The target was KEOPS complex subunit, from Candidatus Bathyarchaeota archaeon.

Target sequence: MWSGGWRSLKKAEVEVKFVFSSRRKAETVYAALKPEVYAARSFKSKVQIRLEGRTLTMSFRAPTLSSLRASINSFCRWVSQLQEVLELAESGGR
Starting binder sequence: QPPLRFIRVSVEDGAIIIEISTPHFDVQIRVHFPDPEDNEELKRAIKSIILALLGADDEDEAELIDSILDDALAVLRTDGRFREAV

The two are predicted to dock like this:
């Protein structure tokens, strides 16, 4: 398998998959994160996001892990916080 | 009052796989790091991600995560599939 340009580059790659309890939660988190992911892409780093059913996948690639750390941390914290808010909203505000 | 939490760390083909199960979601983190000699940066990055996901204010959880990561990184250091001899 030699197609694509990724084979010849040494770099840090991180993939984070979140499996949510419902498709609606996954869709809501995806929609909230999508603009931020596009804004975070740069010539130094590549951030991708995709949604498959209840699974949200974020992919990060950059020359070093240290250059990705803050970004990964920020997105993961945001996902956790959004999930917590959605969980409270679905409990009916009791 | 979450009933179940587990964290599993394993090594696969030059990557660290972190699996976390919480009452709210399941997370799999796959880290491919081309230079395992920089274990402290790798540990810091993975630890900060895990703590962010857990919202961890609990020092006992932080120390457990440290121990798990140290064990996983020690395996990576001795695994010939992850590091080539020169």
């Amino acid at each position: 398998m030699w197609s694509g340009g990724w084979r010849s580059l040494k770099k840090a790659e991180v993939e984070v998959k979140f499996v949510f309890s419902s498709r609606r939660k996954a869709e809501t988190v995806y929609a909230a994160l999508k603009p931020e992911v596009y804004a975070a892409r740069s010539f130094k780093s590549k951030v991708q996001i995709r949604l498959e059913g209840r699974t949200l996948t974020m992919s990060f690639r950059a020359p070093t892990l240290s250059s990705l750390r803050a970004s990964i941390n920020s997105f993961c914290r945001w996902v956790s916080q959004l999930q917590e808010v959605l969980e409270l909203a679905e409990s009916g505000g009791r | 009052q979450p009933p179940l939490r587990f964290i599993r760390v394993s090594v696969e083909d030059g990557a660290i796989i972190i699996e976390i199960s919480t009452p709210h979601f399941d997370v799999q983190i796959r880290v491919h790091f081309p230079d395992p000699e920089d274990n402290e940066e790798l540990k810091r990055a993975i630890k900060s991600i895990i703590l962010a996901l857990l919202g961890a204010d609990d020092e006992d959880e932080a120390e457990l995560i440290d121990s798990i990561l140290d064990d996983a990184l020690a395996v990576l250091r001795t695994d010939g599939r992850f590091r080539e001899a020169v």

The structures behind this note were all predicted, and the binding outcomes were judged from the interfaces in those predictions, not from any experiment.

## Mutant 1: Val27Lys + Arg30Asn

Binding of the binder after Val27Lys + Arg30Asn was predicted to be far worse than that of the running best, here the starting design, which was kept. Both residues sit on the binder's third strand. Val27 had rested against the target's Phe18, and the backbone of Arg30 had paired with that of the target's Glu15. The mutant gave no reliable interface, so its new contacts cannot be read. Placing a charged lysine where a small hydrophobic side chain met an aromatic ring is a plausible cause, but the two mutations were not separated.

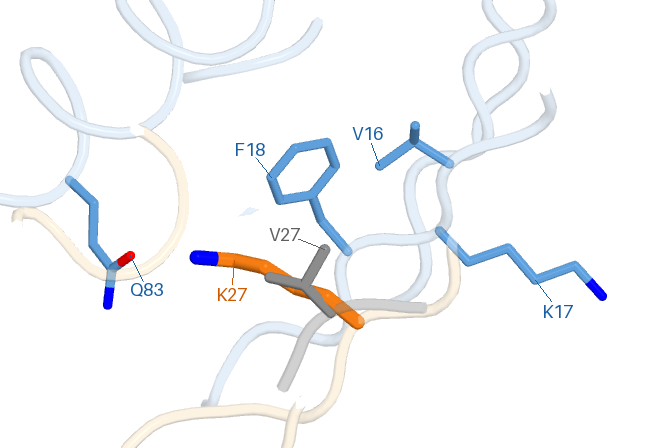
Close-up of Val27Lys, with the old side chain in gray, the new one in orange and the target's Val16, Lys17, Phe18 and Gln83 in blue. Each close-up shows one of several predicted models, with close polar atoms joined by dashes; the text counts only contacts that most of the models share.

## Mutant 2: His24Asn + Arg30Trp

As far as binding the target goes, His24Asn + Arg30Trp was predicted to be neutral, and neither mutation was carried forward. His24, in the loop leading into the third strand, had lain against the target's Gln83. Asn24 stayed there and added a hydrogen bond from its own backbone to Gln83. Trp30 kept the backbone pairing with the target's Glu15, and the binder's His32 now also touched the target's Glu13. Since the pairing at position 30 runs through the backbone, it probably tolerated the change from a charged to an aromatic side chain.

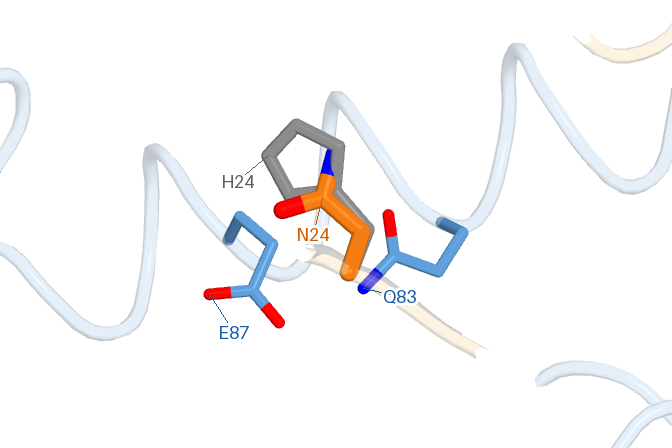
Close-up of His24Asn beside the target's Gln83 and Glu87.

## Mutant 3: Asp26His + Arg30Asn

Asp26His + Arg30Asn was worth a look, because it was predicted to impair binding to the target; the starting design remained the running best. Both strand residues kept their backbone pairing, position 26 with the target's Val19 and position 30 with its Glu15. Asn30 even made an additional hydrogen bond to Glu15. The listed contacts therefore do not explain the loss. One possibility is that giving up arginine's positive charge near the acidic Glu15 cost more than the new hydrogen bond returned.

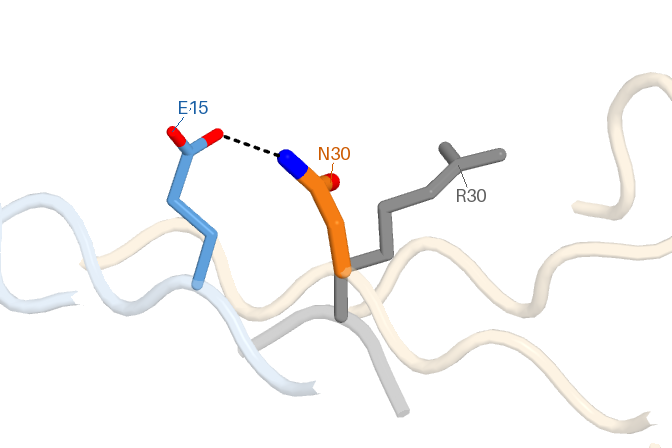
Close-up of Arg30Asn beside the target's Glu15.

## Mutant 4: Phe33Gly + Leu53Phe

Binding of the binder after Phe33Gly + Leu53Phe was predicted to be worse than that of the running best, which stayed in place. Phe33, in the loop after the third strand, had covered the target's Leu65; Gly33 made only marginal contact with the target's Lys11. On the binder's first helix, Phe53 still met the target's Phe18 and Cys76 but lost the backbone hydrogen bond to Ser80. The binder's Glu41 gained a hydrogen bond to the target's Ser66. Loss of the hydrophobic side chain at position 33 may have contributed, though the pair was tested only together.

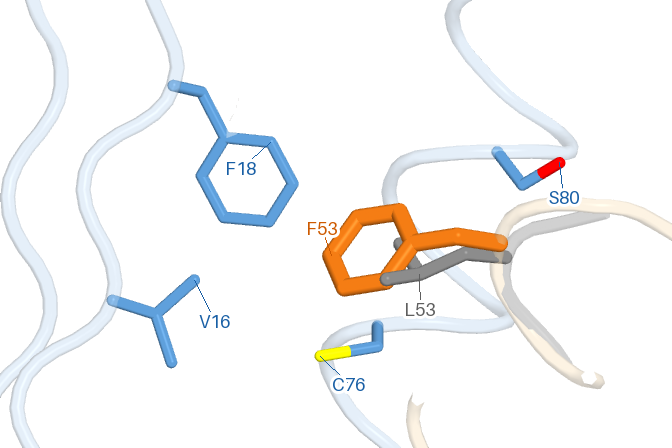
Close-up of Leu53Phe with the target's Val16, Phe18, Cys76 and Ser80.

## Mutant 5: Ala45Ile + Ala52Met

As far as binding the target goes, Ala45Ile + Ala52Met was predicted to be beneficial, and the mutant became the running best, with both mutations carried forward. They sit on the binder's first helix. Ala45 had touched the target's Leu65; Ile45 reached Arg69 as well. Ala52 had touched Asn73, whereas Met52 lay against Cys76 and Arg77. Nearby, the binder's Ile46 gained contact with the target's Val14, while Leu53 lost its contact with Cys76 and its backbone hydrogen bond to Ser80. The larger hydrophobic side chains probably covered more of the target's helical surface, outweighing those losses.

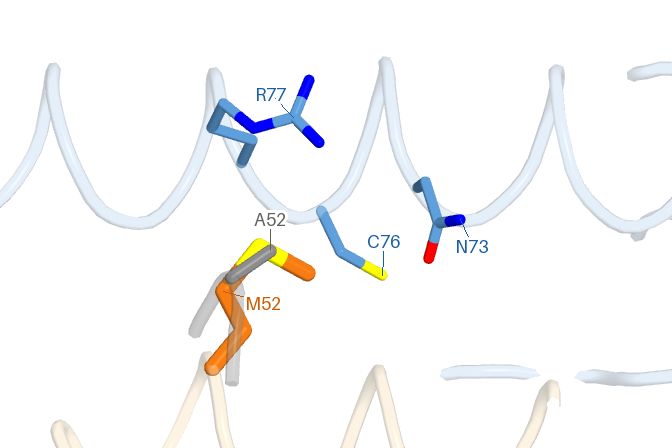
Close-up of Ala52Met with the target's Asn73, Cys76 and Arg77.

## Mutant 6: Asp26Pro + Ile29Asn

Asp26Pro + Ile29Asn was worth a look, because it was predicted to impair binding to the target severely; the running best was unchanged. Asp26 had paired through its backbone with the target's Val19, and Ile29 had rested on the target's Val16. No trustworthy interface was predicted for the mutant. Proline has no backbone N–H to offer a strand pairing, and asparagine is polar where isoleucine was hydrophobic. Either change could have done the damage, and the trial cannot say which.

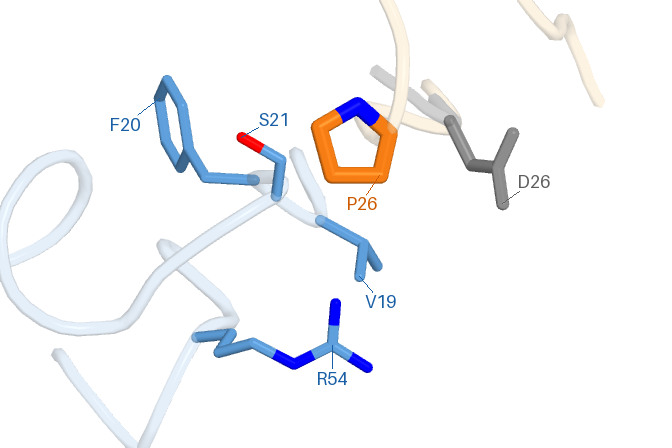
Close-up of Asp26Pro, laid onto the earlier design's pose, with the target's Val19, Phe20, Ser21 and Arg54.

## Mutant 7: Gln28Tyr + Ile45Tyr

Binding of the binder after Gln28Tyr + Ile45Tyr was predicted to be worse than that of the running best, so neither mutation was kept. Tyr28, on the third strand, held the backbone pairing with the target's Lys17 and added contact with Val19. On the first helix, Tyr45 kept Leu65 and Arg69 and added Ile72. Elsewhere, however, the binder's Ile46 let go of the target's Val14, and Ile49 let go of Cys76. The bulkier tyrosine on the helix may have displaced these hydrophobic neighbors.

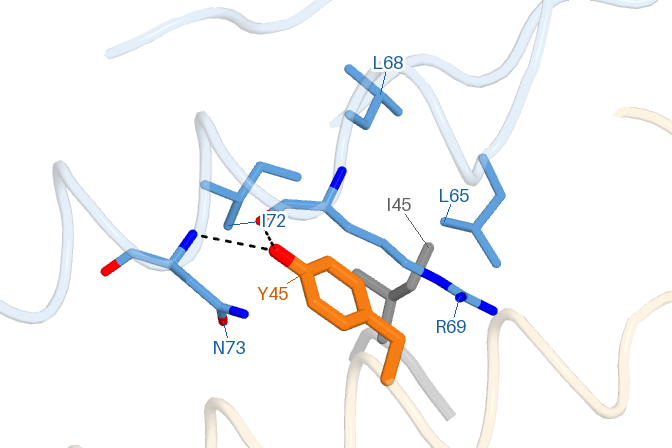
Close-up of Ile45Tyr with the target's Leu65, Leu68, Arg69, Ile72 and Asn73.

## Mutant 8: Phe25Leu + Ser48Glu

As far as binding the target goes, Phe25Leu + Ser48Glu was predicted to be beneficial; both mutations were carried forward in a new running best. Phe25, at the start of the third strand, had touched the target's Phe18 and Gln83, and Leu25 met Phe20 as well. Ser48, on the first helix, had hardly reached Asn73. Glu48 formed a salt bridge with the target's Arg69 and a hydrogen bond to Asn73. The binder's Leu53 lost its contact with Phe18. The new pairing of opposite charges probably helped, although the share due to each mutation is unknown.

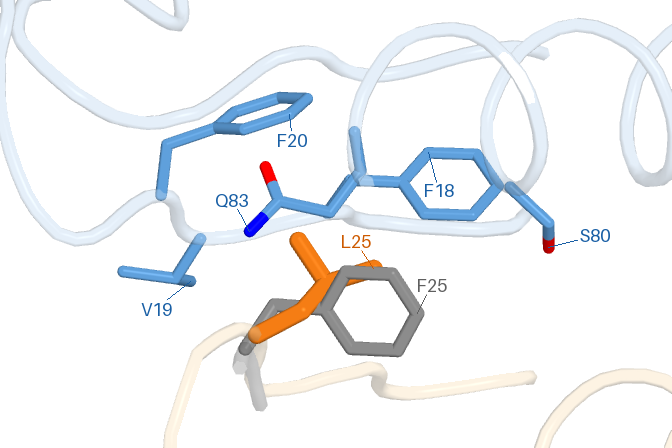
Close-up of Phe25Leu with the target's Phe18, Val19, Phe20, Ser80 and Gln83.

## Mutant 9: His32Asn + Ala62Glu

His32Asn + Ala62Glu was worth a look, because it was predicted to impair binding to the target, leaving the running best as it was. Asn32, at the end of the third strand, kept its backbone pairing with the target's Glu13. Position 62, on the binder's second helix, had no steady target contact before or after. The visible changes lay elsewhere: the binder's Pro34 lost Lys11 and Ala12, Leu42 lost Ala12, and Arg44 came near the target's like-charged Arg69. How the mutations led to these shifts is not clear from the contacts.

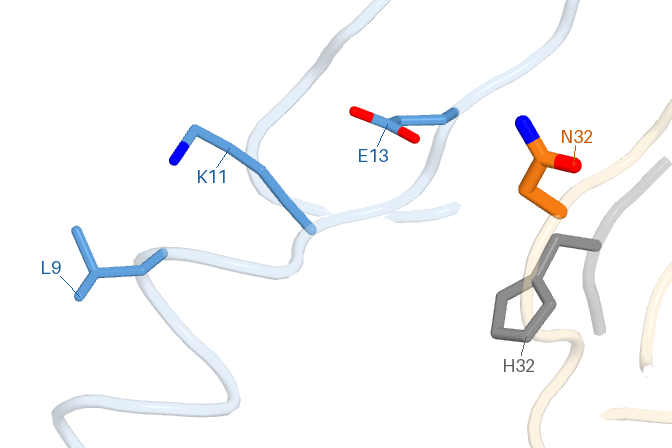
Close-up of His32Asn with the target's Leu9, Lys11 and Glu13.

## Mutant 10: Arg30Glu + Pro34Met

Binding of the binder after Arg30Glu + Pro34Met was predicted to be worse than that of the running best, which was retained. Glu30 kept the backbone pairing with the target's Glu15 but set two negative charges close together. In the following loop, Met34 stayed on the target's Lys10 and Lys11, exchanged Ala12 for Glu13, and gained a backbone pairing with Lys11. The binder's Asp38 also gained contact with Leu65. Charge repulsion at position 30 is the likeliest reason that these gains did not help.

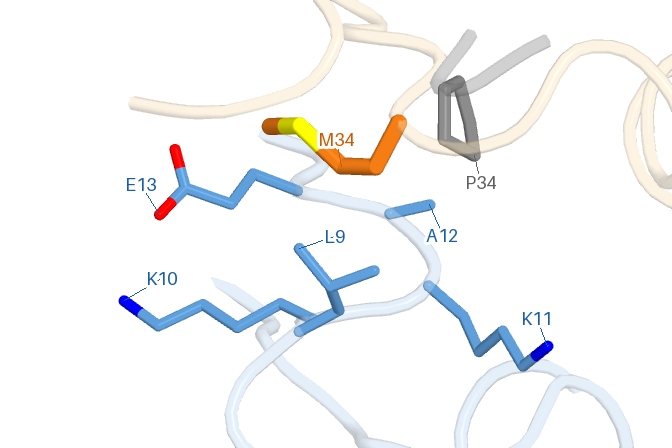
Close-up of Pro34Met with the target's Leu9, Lys10, Lys11, Ala12 and Glu13.

## Mutant 11: Ile29Trp + Arg30Tyr

As far as binding the target goes, Ile29Trp + Arg30Tyr was predicted to be strongly detrimental, and the running best stood. Ile29 had met the target's Val16, and Arg30 had paired through its backbone with Glu15. The mutant gave no dependable interface to compare. Tryptophan may simply have been too large for the place isoleucine held against Val16. An aromatic residue at position 30 had been tolerated in the starting design, as Arg30Trp, but Arg30Tyr was not tested alone.

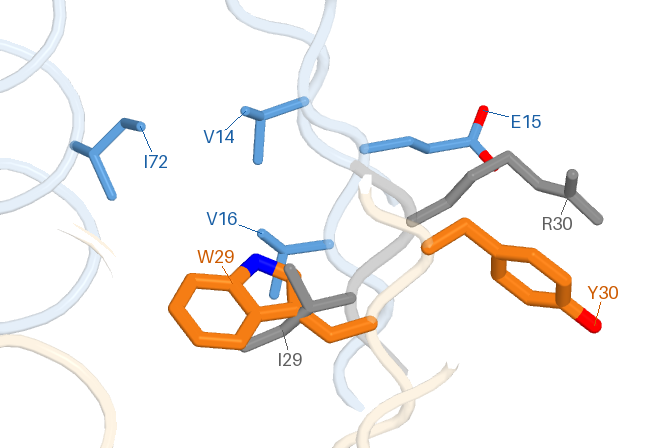
Close-up of Ile29Trp + Arg30Tyr with the target's Val14, Glu15, Val16 and Ile72.

## Mutant 12: Asp26Val + Ile49Val

Asp26Val + Ile49Val was worth a look, because it was not predicted to move binding to the target; the running best was left unaltered. Val26 preserved the backbone pairing with the target's Val19. On the first helix, Val49 stayed on Ile72 and also touched Cys76. Both positions kept their main contacts, which fits the unchanged outcome.

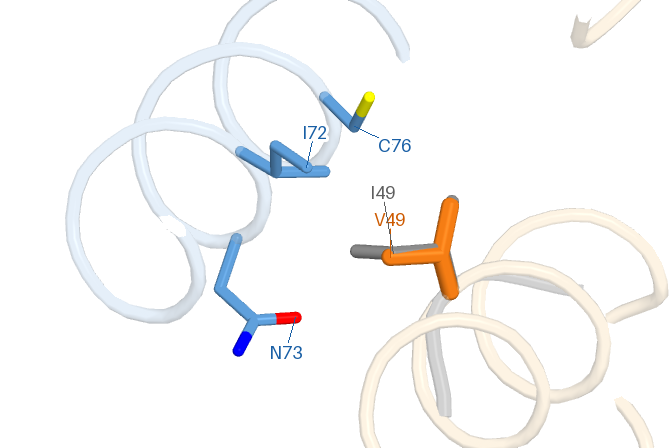
Close-up of Ile49Val with the target's Ile72, Asn73 and Cys76.

## Mutant 13: His24Asn + Gln28His

Binding of the binder after His24Asn + Gln28His was predicted to be on par with that of the running best, and neither mutation was adopted. In the running best, His24 made a backbone hydrogen bond to the target's Gln83, and both touched and hydrogen-bonded with Glu87. Asn24 lost only the hydrogen bond to Glu87. His28 kept the backbone pairing with the target's Lys17. The lost hydrogen bond, at a loop position, was apparently worth little.

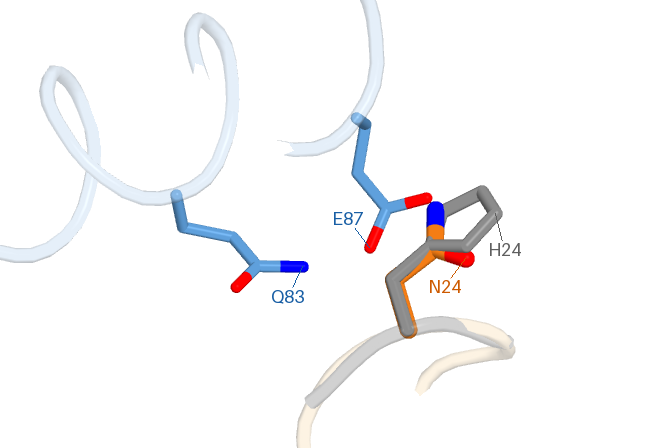
Close-up of His24Asn, made in the later running best, with the target's Gln83 and Glu87.

## Mutant 14: His24Gly + Ile49Thr

As far as binding the target goes, His24Gly + Ile49Thr was predicted to be neutral, so the running best did not change. Gly24 gave up both contacts with the target's Glu87, kept the backbone hydrogen bond to Gln83 and gained a backbone pairing with Ser21. Thr49 remained on Ile72 and added Cys76. The backbone contacts at position 24 may have made up for the missing side chain.

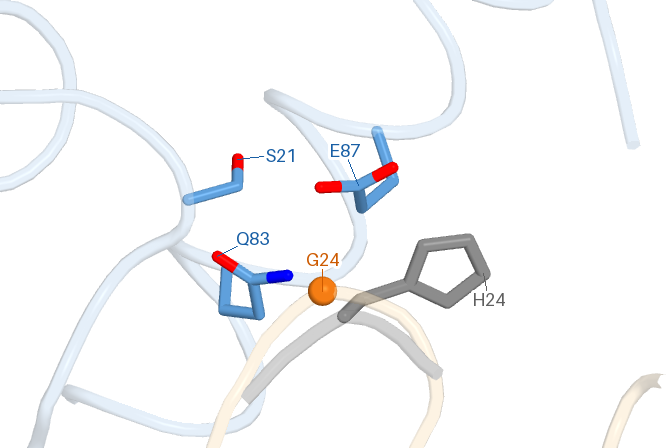
Close-up of His24Gly with the target's Ser21, Gln83 and Glu87.

## Mutant 15: Gln28Asn + Met52Glu

Gln28Asn + Met52Glu was worth a look, because it was predicted to impair binding to the target; the running best was kept. Asn28 maintained its backbone pairing with the target's Lys17. Glu52 still touched Arg77 but no longer Cys76. The binder's Leu42 also lost Ala12, and Ile45 lost Leu65. Replacing a hydrophobic side chain with a charged one on the helix probably weakened the packing, even with the oppositely charged Arg77 nearby.

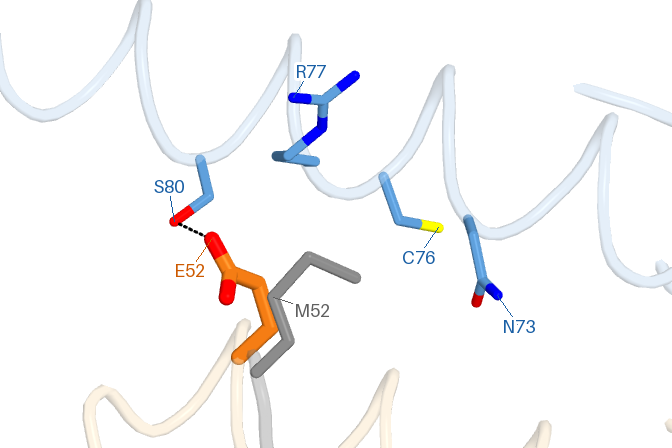
Close-up of Met52Glu with the target's Asn73, Cys76, Arg77 and Ser80.

## Mutant 16: Asp26Glu + Leu42Ile

Binding of the binder after Asp26Glu + Leu42Ile was predicted to be on par with that of the running best, which again stayed as it was. Glu26 retained the backbone pairing with the target's Val19. Ile42, on the first helix, only grazed Ala12 and Leu65, which Leu42 had covered. The binder's Pro34 lost Ala12 and Ile45 lost Leu65, while Phe33 gained Ala12 and Asp38 gained Leu65. Arg44 also approached the target's Arg69. The new hydrophobic contacts may have offset the lost ones.

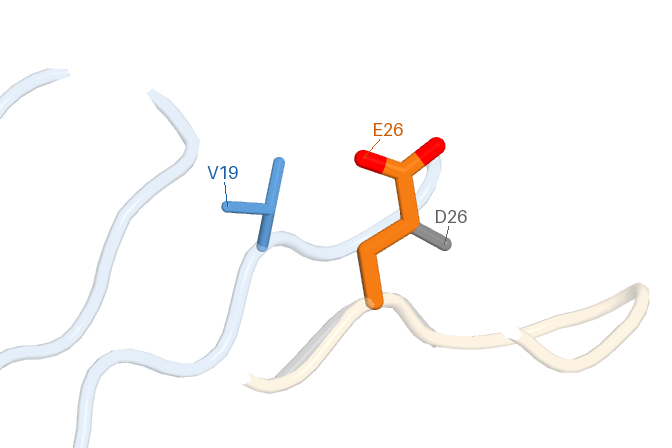
Close-up of Asp26Glu beside the target's Val19.

## Mutant 17: Val31Ile + Glu48His

As far as binding the target goes, Val31Ile + Glu48His was predicted to be detrimental, and neither mutation was carried forward. Ile31, on the third strand, still met the target's Val14. His48 kept the hydrogen bond to Asn73 and lay against it, but the salt bridge with Arg69 was gone. The binder's Pro34 lost Lys10 and Ala12, Leu42 lost Ala12, and Arg44 came near Arg69. Loss of the negative charge opposite Arg69 is a reasonable explanation, though Val31Ile was not tested apart from it.

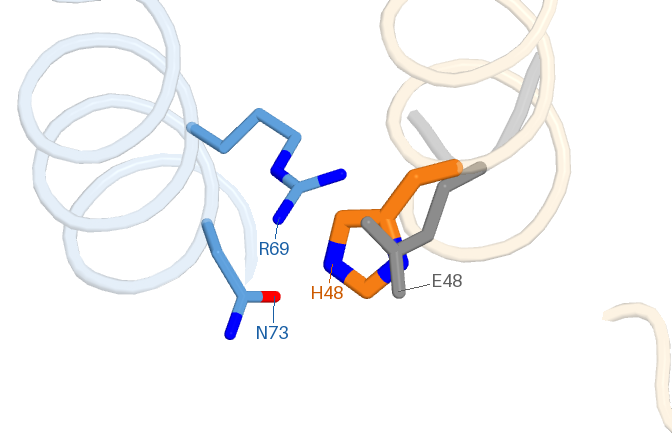
Close-up of Glu48His with the target's Arg69 and Asn73.

## Overall best

The overall best was the mutant carrying Phe25Leu + Ala45Ile + Ser48Glu + Ala52Met, predicted to bind far better than the starting design.

Final binder sequence: QPPLRFIRVSVEDGAIIIEISTPHLDVQIRVHFPDPEDNEELKRIIKEIILMLLGADDEDEAELIDSILDDALAVLRTDGRFREAV

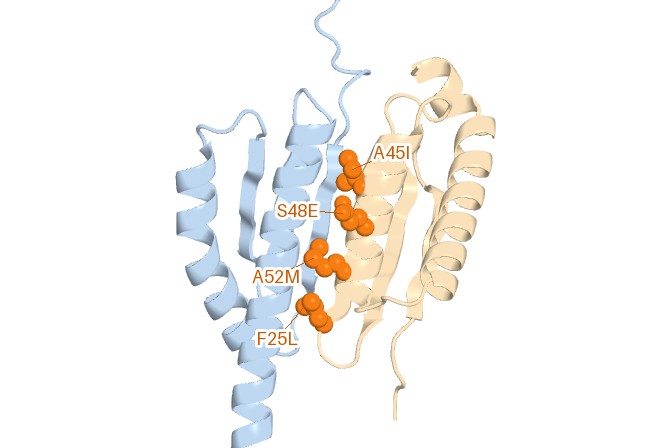
The whole final complex, with the target in pale blue, the binder in pale orange and the side chains that differ from the start as orange spheres.

## What this target wants from a binder

The predictions favored a binder strand paired along the target's Glu13 to Val19, with a helix laid across the target's helices from Leu65 to Arg77.

On the strand, positions 26, 28, 30 and 32 pair through their backbones. Position 26 accepted valine or glutamate, and position 28 accepted histidine, but proline at 26 is best avoided. Position 30 accepted tryptophan in the starting design; asparagine and glutamate there appeared only in weaker mutants, and a negative charge facing Glu15 looks unwise. Between them, Val27, Ile29 and Val31 face Phe18, Val16 and Val14. Moderate hydrophobic side chains suit these places: lysine at 27, and asparagine or tryptophan at 29, each appeared in a mutant that failed badly, always alongside a second mutation.

On the helix, isoleucine at 45 and methionine at 52 were favored together, while tyrosine at 45 and glutamate at 52 appeared in weaker mutants. Position 49 tolerated valine or threonine beside Ile72, and position 42 tolerated isoleucine. Position 48 favored glutamate, which can answer the positive charge of Arg69. Leucine at 25 arrived with that glutamate, so its own value remains open. The loop residue at 24 was forgiving, with asparagine and glycine both tolerated.